User: The target is a DUF6959 family protein from Pseudomonadota.

Target sequence: MSDSNSTNQAIRLLSRPINFAVVQLPDRAFPGIVVQGDTLHGLVGRLGEVVRSLNARHLDDLSAELDDMKDQLAEALEHYEHVCAKHGIGLPYLRP

Starting minibinder sequence: QEPDEEAQYYAELPARALRRIFKRLKRYMAKPNKPARIRAHIQQTLRELKRTLDEMERVIAEGPVSEATYQEFLRKKEEFEKALAEAAAQ

Predicted structure:
């Protein structure tokens, strides 16, 4: 038992390494998502555009950008659920 | 494991991404005060994207998607992501 050590645990990649990859981090109960840095930078910039559209009262632009961001994040969540189901892993939130 | 199901699933992700890029480019093109040259460039990009997306969807529907085809789809997605970022910067 001399080498039982949590520091030897590796990150397990559960999906292909796409922009929203699903991983199991050591010592976490459920998988997480790794977001590529350029993808995250883009999301932050788009939220900045949403704030500017709100302040300028450009409501059509505001609504369209929010819908686009919602669709992208919903697809990432669908991917997460697909990967969890494939690996027999329960979700960290309730579903009816 | 079923290779066709796995490749089919992952190949659909770049196609969905191109659909989002298409919608965003159309919205960007429709904004007032765009120089005619910029609008024409975006319109050309939209035509190229539509052809690429139609081809992707046809290939996915006919299946099975090879790993090489999946990697080509990813490359095309990245090219249009760059094109979108460039259009948004203008």

Expert: Every structure and outcome here is predicted, and none comes from a binding measurement.

User: How does the R16K mutant fare against the target compared with the starting design?

Expert: It is predicted to fare about equally. Arg16, in the binder's first helix, rests against target Glu75 and forms a salt bridge with target Glu78. Lysine keeps the positive charge and the Glu75 contact but loses the bridge, which seems dispensable here. The starting design remains the baseline.

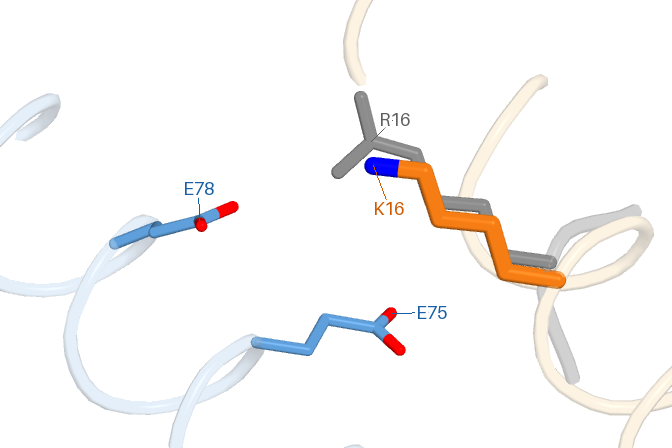
R16K beside target Glu75 and Glu78, with the old side chain gray, the new one orange and target residues blue. Only one of the repeated predictions is pictured each time, with dashes for its possible hydrogen bonds; the discussion ignores those that don't recur across predictions.

User: True or false: Y10R with E81R changes binding very little.

Expert: False; predicted binding deteriorates sharply. In helix 1, binder Tyr10 lies against target Arg16, Ile18 and His79 and hydrogen-bonds to that arginine's backbone. Binder Glu81, in helix 3, only grazes target Asn19. The mutant cannot be placed reliably, so its contacts are unknown. Losing the aromatic ring is a plausible cause, but either edit could contribute.

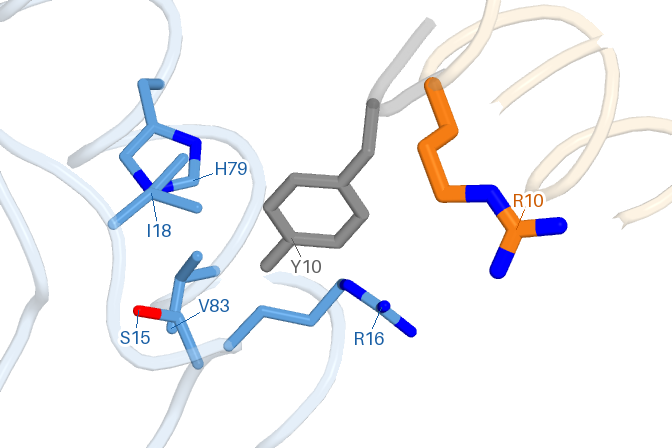
Y10R with target Ser15, Arg16, Ile18, His79 and Val83.

User: How does A68E alter the way the binder recognises the target?

Expert: Modelled recognition is essentially unchanged. Neither alanine nor glutamate makes a lasting target contact from this helix 3 position, so the added charge has no evident partner. The edit is not kept.

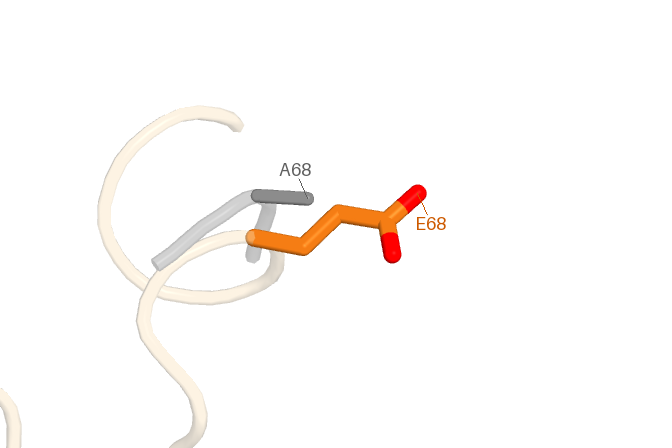
A68E, with no target residue near enough to draw.

User: Is E6A with Y9F a gain or a loss for binding?

Expert: A large predicted loss. In helix 1, binder Glu6 forms a salt bridge with target Lys86, while binder Tyr9 sits against target His79 and His82 and hydrogen-bonds to the former. The edits remove a carboxylate and a hydroxyl, and no dependable binding arrangement emerges. These polar groups may secure this end of the helix, though their effects cannot be separated.

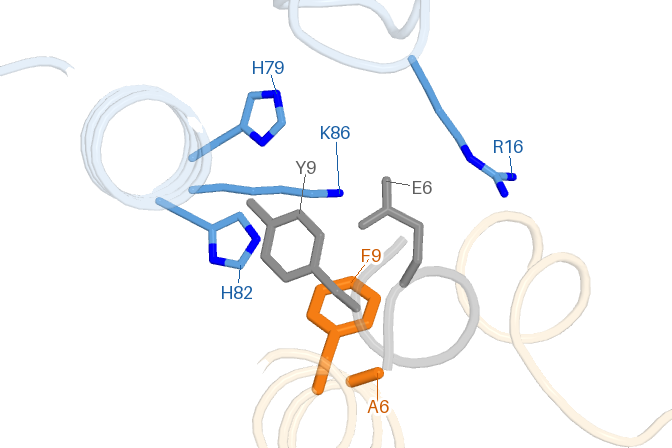
E6A and Y9F laid onto the earlier pose, with target Arg16, His79, His82 and Lys86.

User: Is Y10Q worth synthesizing if my goal is tighter binding?

Expert: No, it is expected to bind worse. Glutamine still touches target Arg16 but loses tyrosine's backbone hydrogen bond and its contacts with target Ile18 and His79. Binder Tyr9 also stops packing against that histidine, although binder Glu6 gains a hydrogen bond to target His82. A flexible polar side chain apparently covers this patch less well than a broad ring.

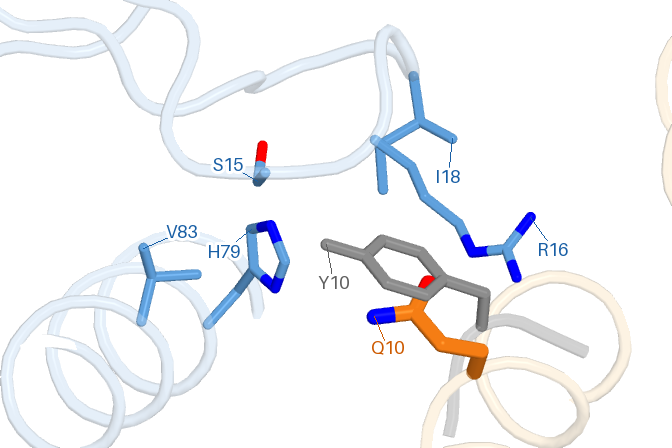
Y10Q with target Ser15, Arg16, Ile18, His79 and Val83.

User: How does E55D fare compared with the baseline?

Expert: It fares far better in the predictions. Binder Glu55, in helix 2, has no stable target contact, and the shorter aspartate only brushes target Ile18 and Asn19. The binder shifts, so its Leu13 meets target His79 and its Tyr10 replaces Tyr9 as that histidine's hydrogen-bond partner. Tyr10 gives up its bond to the target backbone, and binder Lys23 loses its salt bridge to target Asp71. Shortening the acid may allow a better overall fit, but the contacts do not explain so large a gain. This mutant becomes the baseline.

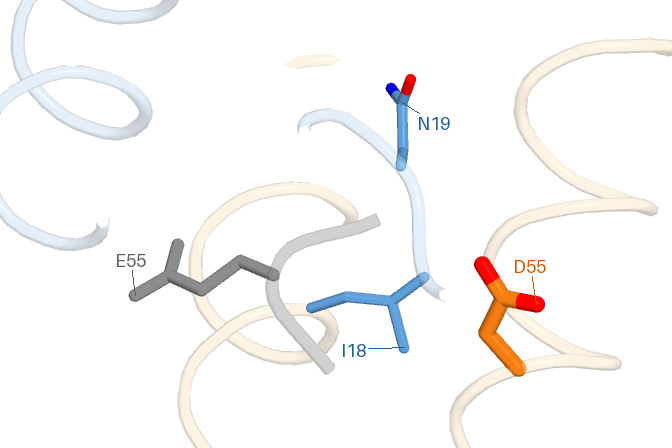
E55D near target Ile18 and Asn19, with the old binder laid onto the new pose.

User: True or false: adding I38T and H41N changes binding very little.

Expert: False; computed binding deteriorates greatly. In helix 2, binder His41 lies against target Gly45 and Glu49 and hydrogen-bonds to the glutamate, which binder Ile38 just reaches. Neither replacement holds a target contact, and the binder moves. The smaller side chains may fail to span the gap, though neither edit can be blamed alone.

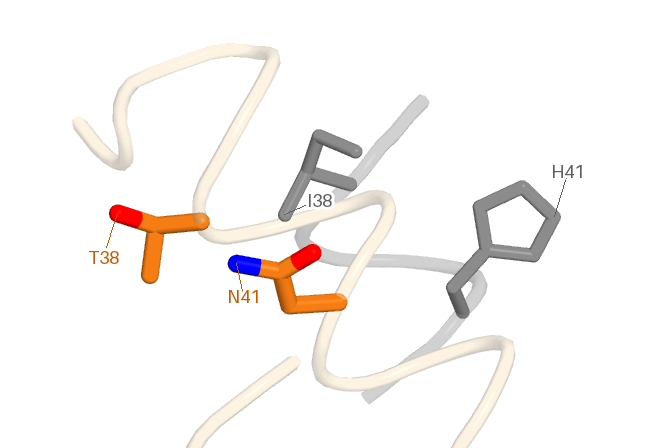
I38T and H41N, with the old binder laid onto the new pose and no target residue near enough to draw.

User: How do R27S and Q44N together alter recognition?

Expert: Recognition is predicted to worsen. Binder Arg27, in helix 1, contacts target Ala64 and forms a salt bridge with target Glu65; serine does neither. Binder Gln44, in helix 2, hydrogen-bonds to the backbone of target Asp38, whereas asparagine merely skims target His41. Lost charge or lost reach could be responsible, and both edits are dropped.

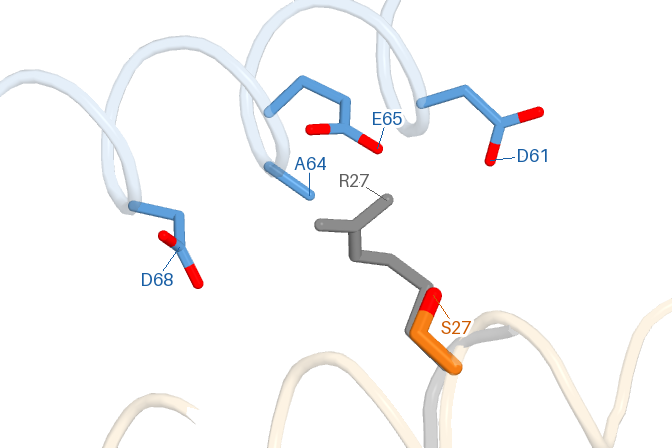
R27S with target Asp61, Ala64, Glu65 and Asp68.

User: Is H41L a gain or a loss, in your view?

Expert: Seemingly neither; the prediction is a wash. Leucine stays against target Glu49 but lacks histidine's hydrogen bond to it and its contact with target Gly45. That suggests the bond is expendable when a reasonably bulky side chain fills the position. The baseline keeps histidine.

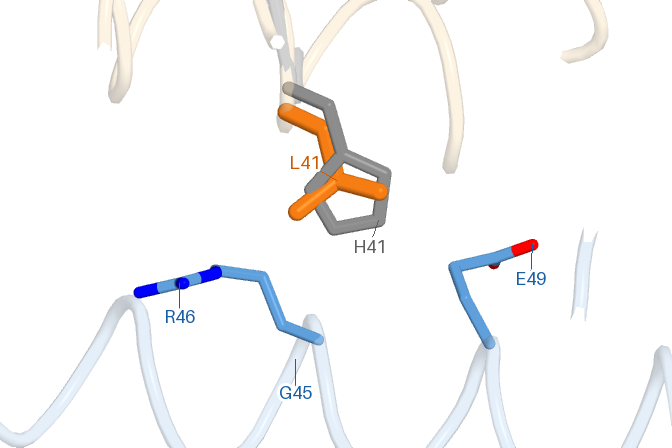
H41L with target Gly45, Arg46 and Glu49.

User: Is R16K combined with H41L worth making for tighter binding?

Expert: Probably not; predicted binding looks unchanged. Lysine again touches target Glu75 without bridging to Glu78, while leucine covers target Gly45 and Glu49 without a hydrogen bond. Binder Tyr9 gains a hydrogen bond to target Glu78, which may offset some of the loss. Neither edit is carried forward.

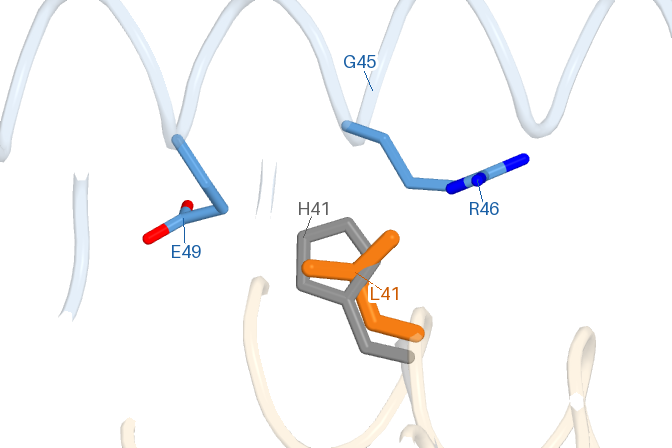
H41L in the double mutant, with target Gly45, Arg46 and Glu49.

User: How does the mutant with P14M and R58E fare?

Expert: It is predicted to fare better. Neither original residue contacts the target consistently. Now binder Met14, in helix 1, settles against target Ile18, and binder Glu58, in helix 2, lightly touches target Arg16. Binder Tyr9 and Tyr10 also regain their original hydrogen bonds. Added hydrophobic contact, removal of a proline from a helix and better charge matching could each help. Both edits join E55D in the baseline.

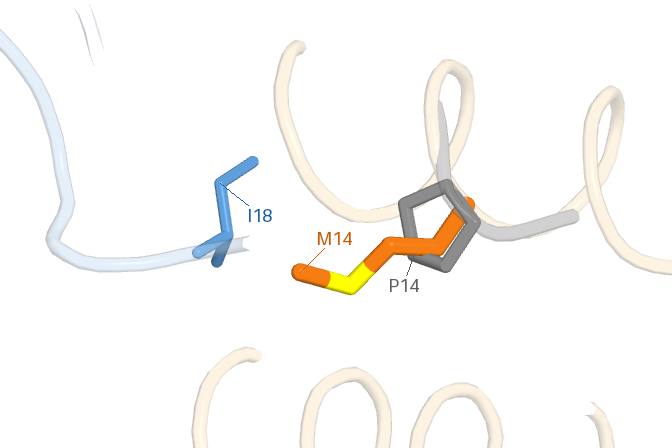
P14M beside target Ile18.

User: True or false: against this baseline, R37M changes binding very little.

Expert: False; modelled binding deteriorates. Binder Arg37, in helix 2, forms a salt bridge with target Glu49 while lying against target Arg52. Methionine retains only packing with Glu49, and binder His41 loses its hydrogen bond to that residue. The attraction to the glutamate seems to outweigh any repulsion between the arginines.

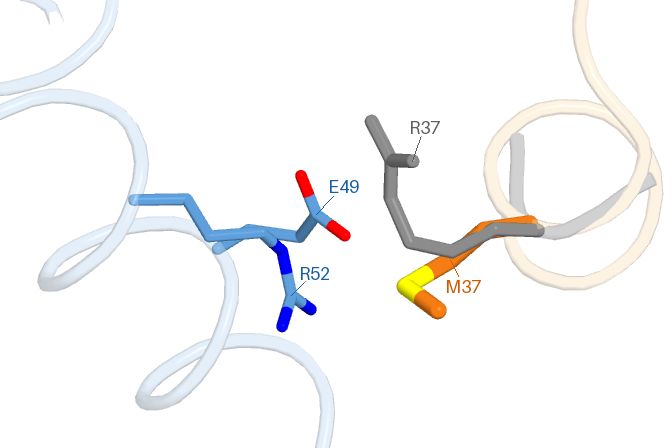
R37M with target Glu49 and Arg52.

User: What do Y9F and R27E together do to recognition?

Expert: Predicted recognition worsens greatly. Phenylalanine stays against target His79 and His82 but cannot make tyrosine's hydrogen bond. Binder Arg27 bridges to target Glu65 and Asp68 in this baseline, whereas glutamate loses both bridges and hardly reaches target Ala64. The binder also shifts. An acid facing this acidic patch is probably unfavorable, though the missing hydroxyl may matter too.

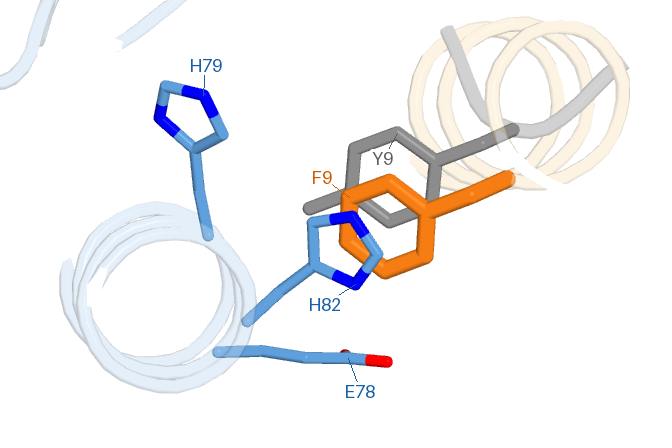
Y9F with target Glu78, His79 and His82.

User: Is R16K with A68K a gain or a loss?

Expert: A large loss, according to the predictions. Binder Lys16 trades arginine's salt bridge with target Glu78 for contact with Glu75, and binder position 68 still has no regular partner. The binder repositions, separating its Met14 from target Ile18. R16K is tolerated on earlier baselines, and the local contacts do not explain a drop this large. A68K, the pairing or the changed baseline could be responsible.

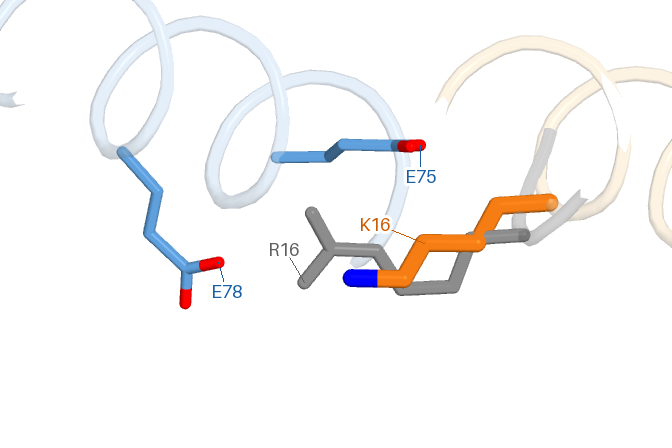
R16K in the double mutant, with target Glu75 and Glu78.

User: Is Y9N worth synthesizing for tighter binding?

Expert: No, it is expected to bind far worse. Asparagine loses tyrosine's packing and hydrogen bond with target His79 and only grazes target His82. The binder shifts, and its Met14 again leaves target Ile18. A small polar group seems unable to replace a ring that spans both histidines.

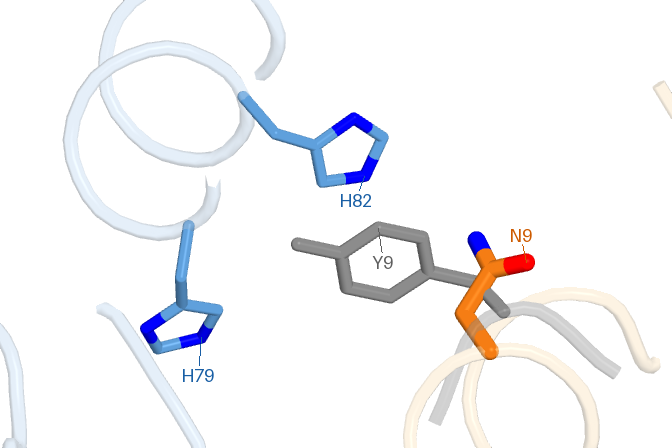
Y9N with target His79 and His82.

User: How does Q44T fare against the baseline?

Expert: About equally, by prediction. Threonine gives up glutamine's hydrogen bond to the backbone of target Asp38 and makes no lasting contact, so that bond appears to add little. This hints that R27S is the costlier edit in the earlier pairing with Q44N, although the baseline and replacement differ. Glutamine stays.

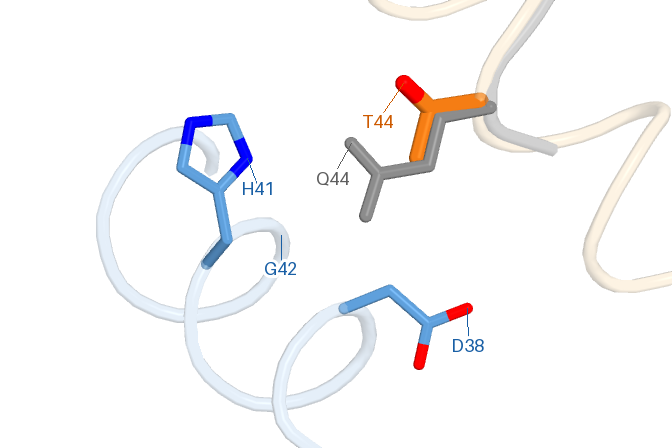
Q44T with target Asp38, His41 and Gly42.

User: True or false: R20L changes binding very little.

Expert: False; predicted binding deteriorates severely. Binder Arg20, in helix 1, lies across target Asp68, Asp71, Gln72 and Glu75, forming salt bridges with Asp68 and Glu75. Leucine touches only Asp71 and Gln72. The binder moves, and its Arg24 also loses a bridge to target Asp68. This acidic stretch appears to suit a long, positive side chain, despite target Arg46 nearby.

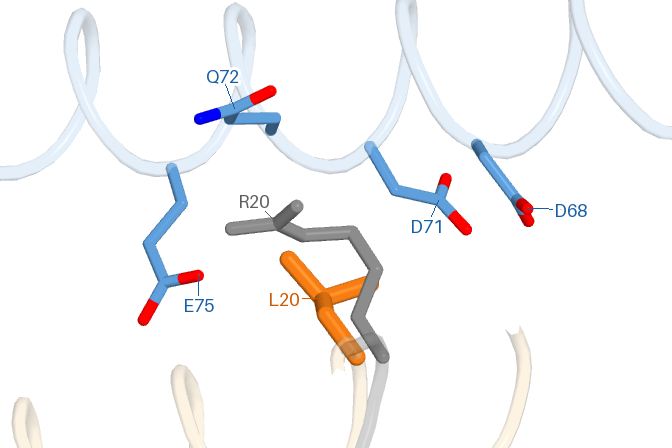
R20L with target Asp68, Asp71, Gln72 and Glu75.

User: Which design is best overall?

Expert: The one carrying P14M, E55D and R58E. It is predicted to bind far better than the starting design, with a confidently modelled interface.

Final sequence: QEPDEEAQYYAELMARALRRIFKRLKRYMAKPNKPARIRAHIQQTLRELKRTLDDMEEVIAEGPVSEATYQEFLRKKEEFEKALAEAAAQ

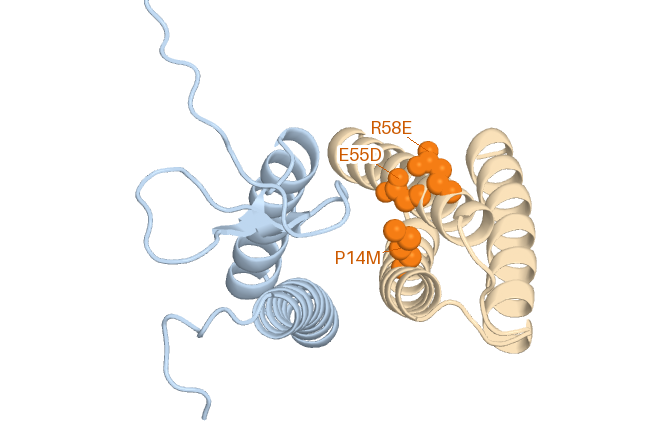
The final complex, with the target pale blue, the binder pale orange and the side chains changed by P14M, E55D and R58E as orange spheres.

User: What does this target want from a binder?

Expert: The predictions favor a first helix with an aromatic end and a positive stretch. Binder Tyr9 and Tyr10 supply rings and hydrogen bonds to the patch formed by target Arg16, Ile18, His79 and His82, with hydrophobic support from binder Leu13 and Met14. Farther along, binder Arg20, Arg24, Arg27 and Lys31 meet the acidic run of target Asp61, Glu65, Asp68 and Glu75. Single edits give the clearest support for Tyr9, Tyr10 and Arg20.

On the binder's second helix, they favor Arg37 opposite target Glu49, histidine or leucine at position 41, and the short acid Asp55. Binder Glu58 and Met14 are supported only as a pair. Binder position 44 tolerates threonine, while tolerance of lysine at position 16 depends on the rest of the design.

The predictions argue against replacing the two tyrosines with nonaromatic polar residues or removing positive charge at binder positions 20 and 37, and probably 27. They also favor checking the whole interface after any edit, since even a residue with little direct contact can change how the binder sits.